Scientist: The starting design is a nanobody against a nucleotidyltransferase from Methanomicrobiales.

The target's sequence: MVGPRTVQEHKRRLESELQVFVDHWSRDPSIKKIILFGSVARGDVHRSSDLDLIIIQETDKKFLSRLEPFYRDARIAMDILVYTPEEFAAMMEGVFLKNALRDGVVIYEAGTGKRRKQMAETSGA

The nanobody's sequence: EVQLVESGGGLVQAGESLRLSCAASGSIRGYNYTGWYRQPPGKQREGVAAIFLSGRTQYAESVKGRFAISKANAKNTVYLQMNSLRPEDTAVYYCKVQQSNLNYWGQGTQVTVSS

Here is the predicted structure of the unmutated complex.
């Protein structure tokens, strides 16, 4: 019972939930960018895949207080990292962020129009 | 429904260590993360540490290097090892499980660090 249709069903759930997430958060002016990374961004979707997201947000909130709103309506597994624009710029030279961004896909960026369909194009495997 | 029970709190001297436990009763499949929060006297509750389903951990800057979060999946238990405790770590510590859009909270355990 774990054939390609099961993976395809999970992929559709991930795509649907990502679109809902982006539609909601793109309305918040503090959100500057949302980047999908990890196996889903590479198109390597399997039944255990979660959404790996980097969010660039203007905020003075601390660590977990930053995360909580993003999980409030989550209906799927998500691994979320939140950086301010200043933190993101400073960490661009770090090994982790460089590796995550190599395969990452910007799925929303403030001021450039919305890009909510990138997951469907990148997770076609 | 999931119930969370914290244990391991107490009164200690500055510089000492404590280990908090958060035991879950019931199924905790599909959780995004388990976190420890604390509420210092007269202050708002703040996040301390989180461990994600992937095993990735994150910490508040004020505890990084001193606290370590871990989990024992076979026991449905998450631990917070607190080393080099300081008076400012005094708080009620709460365990939280984030399962999709659901939050489960424990009742809290008091940690008091005297100077």
């Amino acid at each position: 019972m774990v054939g390609p249709r099961t993976v395809q069903e999970h992929k559709r759930r991930l795509e649907s939930e990502l679109q809902v997430f982006v539609d909601h958060w793109s309305r918040d002016p503090s959100i500057k960018k949302i980047i999908l990374f990890g196996s889903v961004a590479r198109g390597d979707v399997h039944r255990s895949s979660d959404l790996d997201l980097i969010i660039i947000q203007e905020t003075d909130k601390k660590f977990l207080s930053r995360l909580e709103p993003f999980y409030r309506d989550a209906r799927i597994a998500m691994d979320i990292l939140v950086y301010t624009p200043e933190e993101f710029a400073a960490m661009m030279e770090g090994v982790f962020l460089k590796n995550a961004l190599r395969d990452g896909v910007v799925i929303y960026e403030a001021g450039t129009g919305k890009r909510r369909k990138q997951m469907a194009e990148t997770s076609g495997a | 429904e999931v119930q969370l029970v914290e244990s391991g709190g107490g009164l200690v001297q500055a510089g000492e260590s404590l280990r908090l436990s958060c035991a879950a009763s019931g199924s905790i499949r599909g959780y995004n993360y388990t976190g420890w929060y604390r509420q210092p006297p007269g202050k708002q509750r703040e996040g301390v540490a989180a461990i994600f389903l992937s095993g990735r951990t994150q910490y508040a800057e004020s505890v990084k290097g001193r606290f370590a979060i871990s989990k024992a999946n076979a026991k449905n238990t998450v631990y917070l090892q607190m080393n080099s405790l300081r008076p400012e770590d005094t708080a009620v510590y709460y365990c939280k499980v984030q399962q999709s859009n659901l939050n489960y909270w424990g009742q809290g355990t008091q940690v008091t660090v005297s100077s």

How does it sit?

Colleague: All structures and binding outcomes here are computed predictions, not measurements. Numbering is sequential along each chain, rather than by an antibody scheme.

Against the target's helix, the binder's Tyr33, Tyr37 and Ala50 cover Leu64, Phe52 meets Leu67, and Gln58 meets Phe63. The binder's Asn32, Tyr33 and Gln98 surround target Tyr71, while its Tyr37 and Lys96 engage Glu68. Along a target strand, the binder's Ser54 hydrogen-bonds to Asp79, and its Arg56 forms a salt bridge there and reaches Ile80 and Leu81.

Scientist: What do Y59D in CDR2 and S100W in CDR3 do in the first round?

Colleague: Predicted binding is about the same, so neither stays. Binder position 59 only grazes target Phe63 either way. Trp100 rests against the target's Arg75 and Ile76, more contact than serine makes, but binder Ala50 leaves target Leu64.

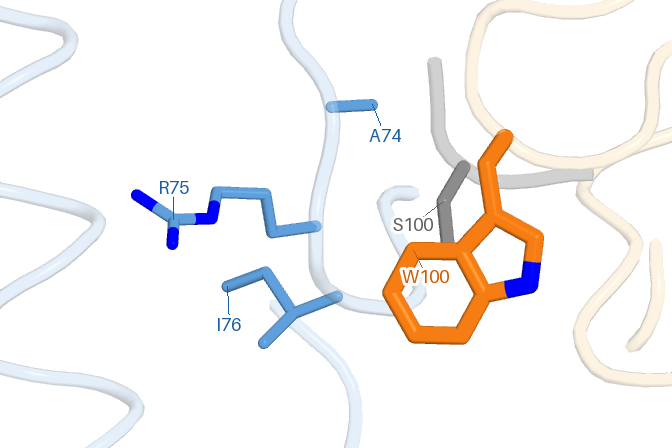
S100W near target Ala74, Arg75 and Ile76, with the old side chain gray, the new one orange and target residues blue. Only one of the repeated predictions is pictured each time, with dashes for its possible hydrogen bonds; the text follows the consensus of the predictions, so the two can differ.

Scientist: And L53R in CDR2 with L102Q in CDR3?

Colleague: This is a better predicted binder, and both are carried forward. Neither leucine has a steady target contact, nor does Gln102, and Arg53 just brushes the target's Ser48, Asp50 and Ala77. Binder Asn32 gains a hydrogen bond to the backbone of target Met78. A positive charge near that aspartate may help, but neither substitution can be credited alone.

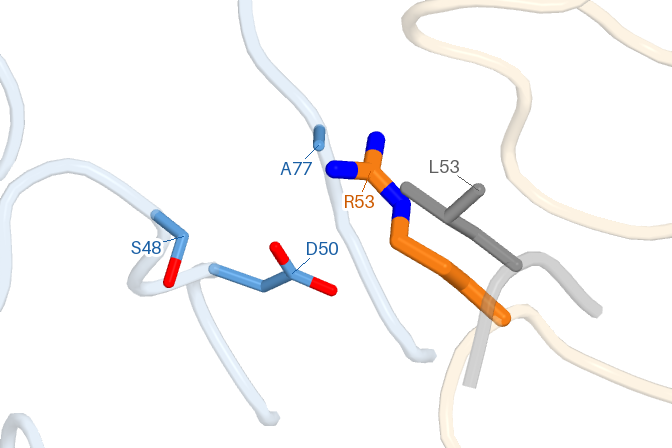
L53R with target Ser48, Asp50 and Ala77.

Scientist: What about Y59W by itself?

Colleague: It makes no real difference to predicted binding and is dropped. Tryptophan skims target Phe63 just as tyrosine and aspartate do, suggesting this position contributes little.

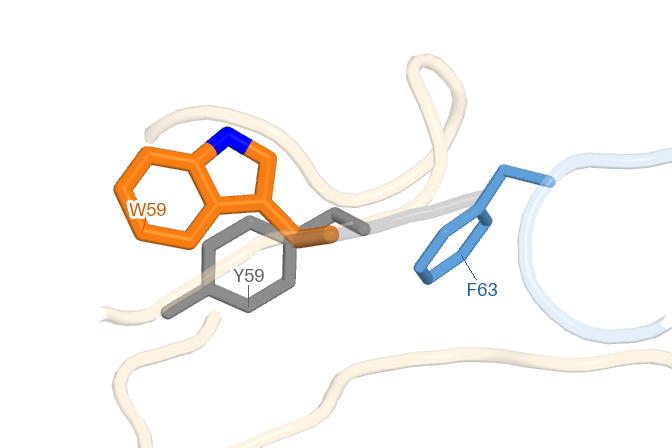
Y59W beside target Phe63.

Scientist: Next, N32L in CDR1 with S54L in CDR2?

Colleague: The pair gives a poorer predicted binder. Binder Leu32 lies against target Tyr71 and Ala77 but cannot make asparagine's hydrogen bond to the Met78 backbone. Leu54 trades serine's bond to target Asp79 for contact with Asp50, a charged neighbor ill suited to leucine. Either lost bond could be responsible.

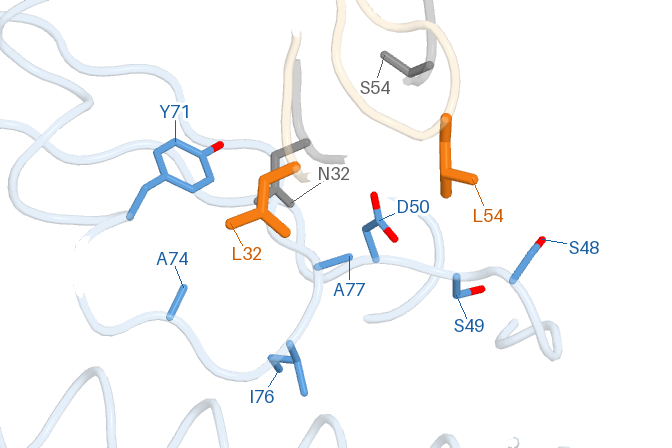
N32L and S54L with target Asp50, Tyr71 and Ala77.

Scientist: How does N32S fare with N101R in CDR3?

Colleague: It is about level as a predicted binder, so neither is kept. Binder Ser32 preserves both the contact with target Tyr71 and the bond to Met78. Arg101, replacing a loosely engaged asparagine, meets target Asp73 and bonds backbone to backbone with Ala74. It also approaches the target's positive Arg75, which may offset those gains.

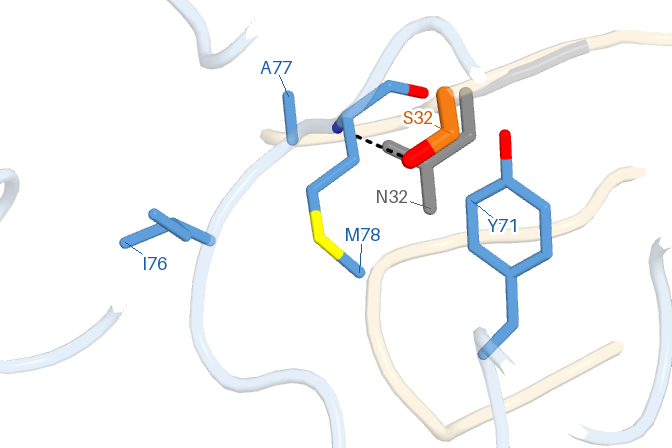
N32S with target Tyr71 and Met78.

Scientist: Suppose N32L comes with F52Q in CDR2?

Colleague: That design is a poorer predicted binder. Leu32 again gives up the bond to target Met78. Binder Gln52 hydrogen-bonds to target Tyr71 and the Ile80 backbone, but loses phenylalanine's contact with Leu67. The new polar bonds apparently don't repay these losses.

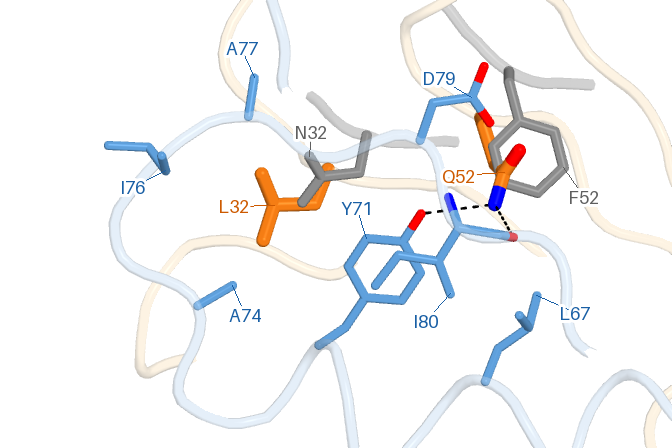
F52Q and N32L with target Leu67, Tyr71, Asp79 and Ile80.

Scientist: What happens with N32Y and R53N?

Colleague: Predicted binding hardly moves, and the best design so far stands. Binder Tyr32 spreads over the target's Tyr71, Ala74, Ile76 and Ala77, bonding to the backbone at Arg75 and Ile76 instead of Met78. Asn53 turns arginine's faint contact with target Asp50 into a hydrogen bond. The contacts don't explain why this brings no gain.

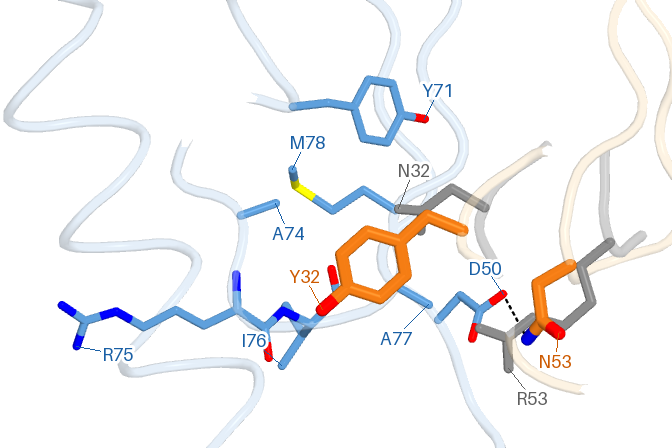
N32Y and R53N with target Asp50, Tyr71, Arg75 and Ile76.

Scientist: And N32Q alone?

Colleague: Glutamine makes it a better predicted binder and is carried forward. It keeps asparagine's contacts with target Tyr71 and Met78, while adding Ala77 and a hydrogen bond to the Ile76 backbone. The extra methylene probably lets its amide reach more of the exposed backbone. Elsewhere, binder Gln58 gains a bond to the backbone of target Ile80, and Ser100 to that of Ala74.

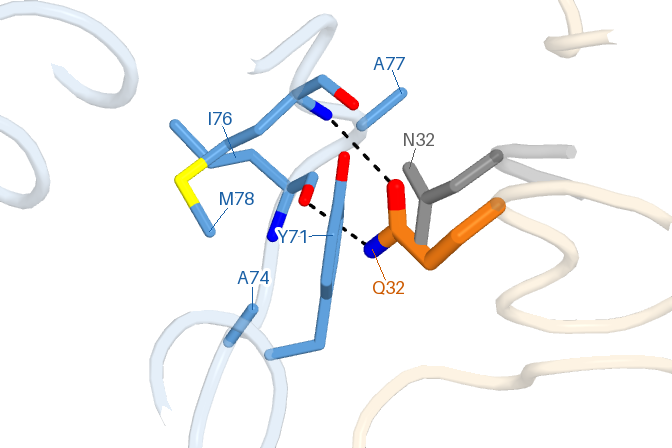
N32Q with target Tyr71, Ile76, Ala77 and Met78.

Scientist: What does a round with Q32L and F52W give?

Colleague: A far poorer predicted binder. Binder Leu32 still touches target Tyr71 and Ala77 but forfeits the bonds to Ile76 and Met78. Trp52 retains phenylalanine's contacts with target Leu67 and Asp79 and adds a bond to Tyr71, while the new bonds from binder Gln58 and Ser100 vanish. Every design with Leu32 has fallen back, suggesting a need for hydrogen bonding there, though it never comes alone.

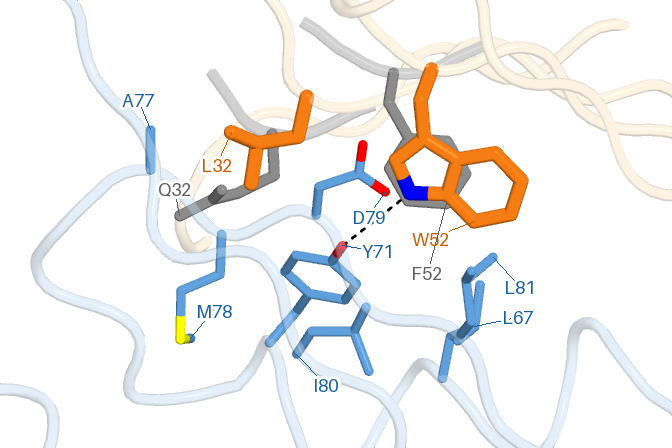
F52W and Q32L with target Leu67, Tyr71, Met78 and Asp79.

Scientist: What about G35V in CDR1?

Colleague: With valine, the nanobody is a poorer predicted binder. Both residues only skim target Leu64, but binder Tyr37 loses its contact with that leucine, Arg56 its salt bridge to target Asp52, and Gln58 its bond to Ile80. A branched side chain here probably crowds its neighbors and shifts the binding face.

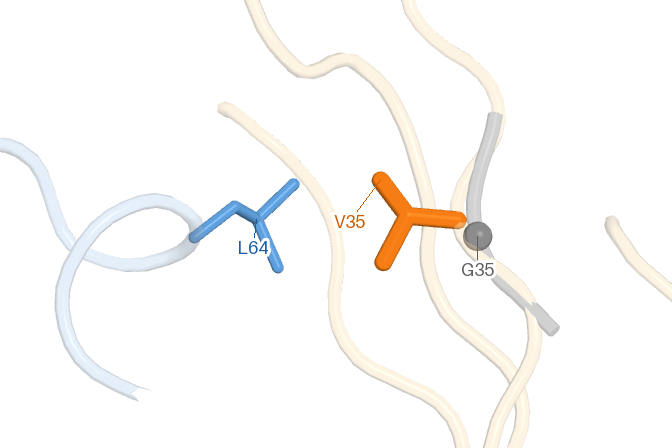
G35V near target Leu64.

Scientist: And R53K together with N103V in CDR3?

Colleague: The result is a much poorer predicted binder. Lys53 keeps the charge but loosens arginine's contact with target Ala77, and binder Gln32 loses its bond to Met78. Position 103 has no steady target contact before or after. These modest changes don't readily explain so large a drop, and either substitution could be responsible.

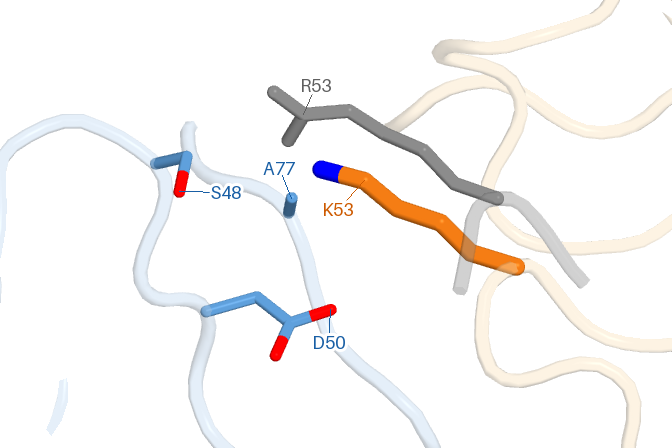
R53K with target Ser48, Asp50 and Ala77.

Scientist: How about N101D and N103M, both in CDR3?

Colleague: Together they yield a poorer predicted binder. Binder Asp101, like asparagine, only brushes the target, around Arg72, and Met103 finds no steady partner. Binder Gln58 loses hold of target Ile80 and Leu81, and Ser100 loosens on Ala74. The effect looks indirect, although aspartate near target Asp73 might also be unfavorable.

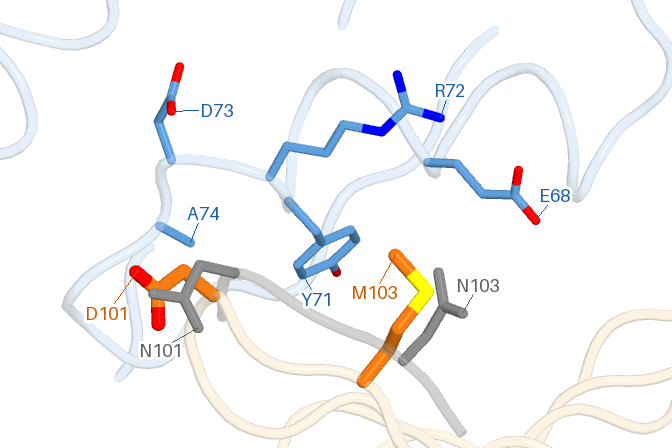
N101D and N103M with target Glu68, Arg72 and Asp73.

Scientist: What comes of R56I in CDR2 with S100G?

Colleague: It is neither a better nor a poorer predicted binder, so both are set aside. Binder Ile56 swaps arginine's salt bridges to target Asp52 and Asp79 for contact with Leu81. Gly100 releases target Ala74, and Gln32 loses its backbone bonds. New contacts, such as binder Phe52 with target Leu81, may compensate, so those polar links aren't indispensable in every arrangement.

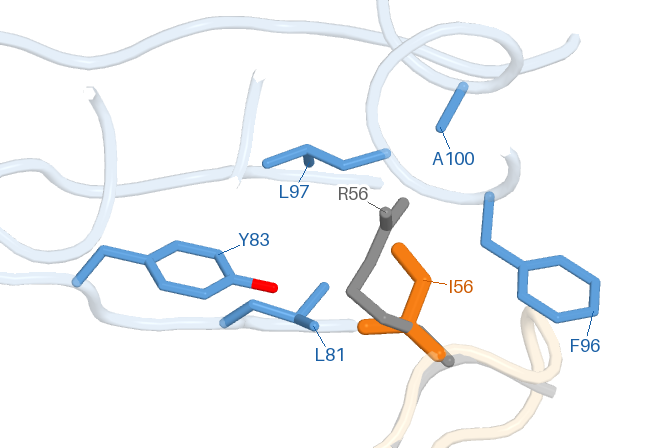
R56I near target Leu81, Tyr83 and Phe96, with the old binder laid onto the new pose.

Scientist: And R56K with Q58L, both in CDR2?

Colleague: These make a better predicted binder, which becomes the best design so far. Binder Lys56 keeps the salt bridges to target Asp52 and Asp79. Leu58 gives up glutamine's bond to the Ile80 backbone but stays against target Phe63 and Leu81, and binder Phe52 gains contact with Ile80. Leucine plausibly suits that hydrophobic patch better, though its effect can't be separated from lysine's.

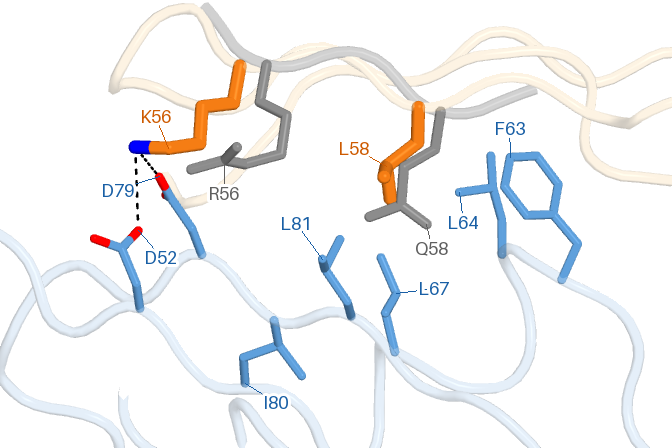
R56K and Q58L with target Asp52, Phe63, Asp79 and Leu81.

Scientist: What follows from S54Y and L58I?

Colleague: A far poorer predicted binder, whose placement is too uncertain to describe new contacts. Beforehand, binder Ser54 bonds to target Asp79, and Leu58 lies against Phe63 and Leu81. Tyrosine may be too bulky, or isoleucine's branching may fit badly, but both are guesses.

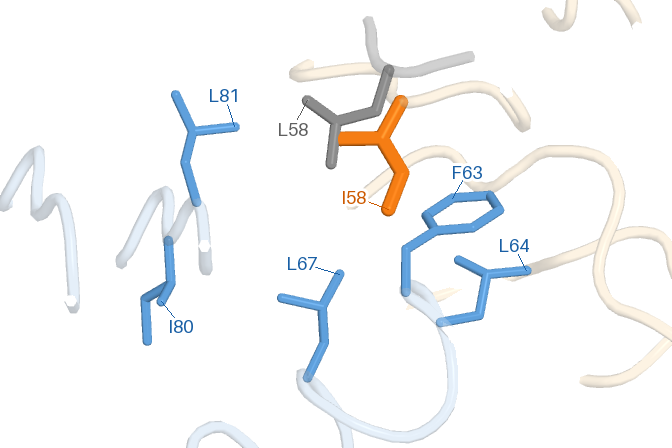
L58I with target Phe63 and Leu81.

Scientist: What does R29L in CDR1 change?

Colleague: Predicted binding is essentially unchanged, and arginine stays. Binder Arg29 hydrogen-bonds to the backbone of target Met1, whereas leucine has no steady contact. That bond to a probably flexible chain end seems to be worth little.

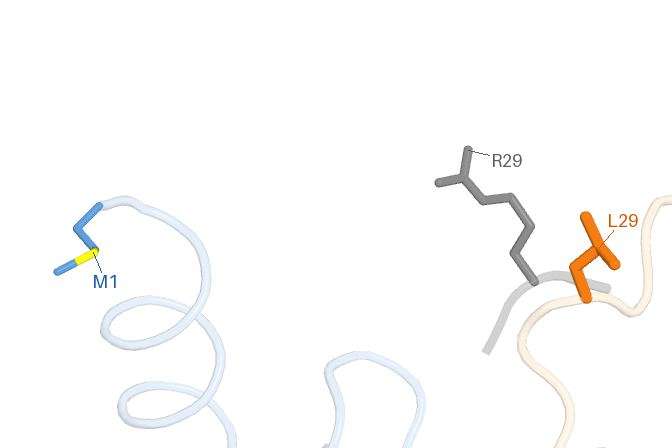
R29L near target Met1.

Scientist: And Q32S with Q102R?

Colleague: This one is a much poorer predicted binder. Binder Ser32 keeps target Tyr71 and Met78 but loses the bond to Ile76, while position 102 still has no steady contact. Binder Phe52 also leaves target Ile80, and Leu58 leaves Leu81. Serine looked tolerable in place of asparagine, so it may simply lack glutamine's reach, but Arg102 could contribute too.

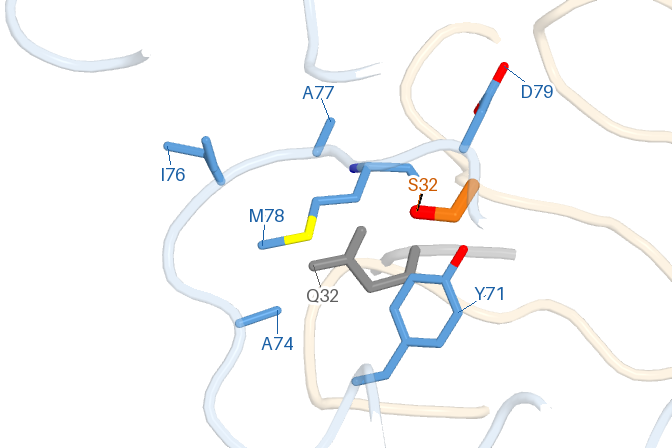
Q32S with target Tyr71, Ile76 and Met78.

Scientist: Which design comes out best overall?

Colleague: The one carrying N32Q, L53R, R56K, Q58L and L102Q. It is a far better predicted binder than the start, with a confidently modelled interface.

Its sequence: EVQLVESGGGLVQAGESLRLSCAASGSIRGYQYTGWYRQPPGKQREGVAAIFRSGKTLYAESVKGRFAISKANAKNTVYLQMNSLRPEDTAVYYCKVQQSNQNYWGQGTQVTVSS

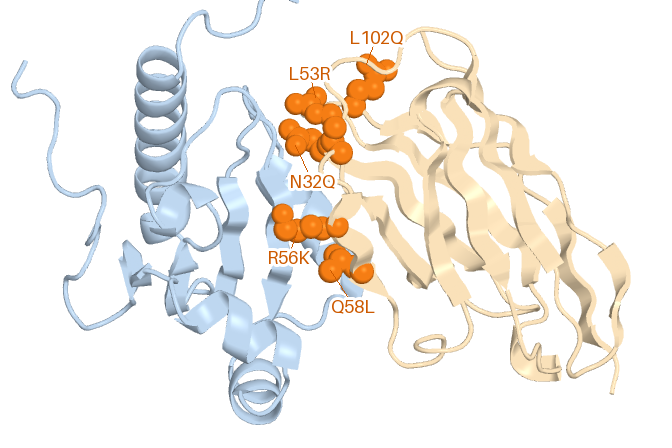
The whole final complex, with the target pale blue, the binder pale orange and side chains that differ from the start as orange spheres.

Scientist: So what does this target want from a binder?

Colleague: The predictions favor hydrophobic cover for the target's Phe63, Leu64, Leu67, Ile80 and Leu81, supplied by the binder's Tyr33, Tyr37, Ala50, Phe52 and Leu58. At binder position 32 they favor glutamine, which lies against target Tyr71 and bonds to the Ile76 and Met78 backbone. This is the only gain traced to a single substitution.

The target's acidic residues suit positive or polar partners: binder Lys56 for Asp52 and Asp79, Ser54 for Asp79, and Lys96 for Glu68. In the final model, binder Asn101 also bonds to target Asp73, and Asn103 to Glu68. Arg53 and Gln102 are favored as a pair, for unclear reasons, while positions 29 and 59 seem tolerant.

The predictions argue against valine at binder position 35. Less certainly, since these come in pairs, they disfavor leucine at 32, replacing Phe52, bulk at 54 and hydrophobic residues at 103.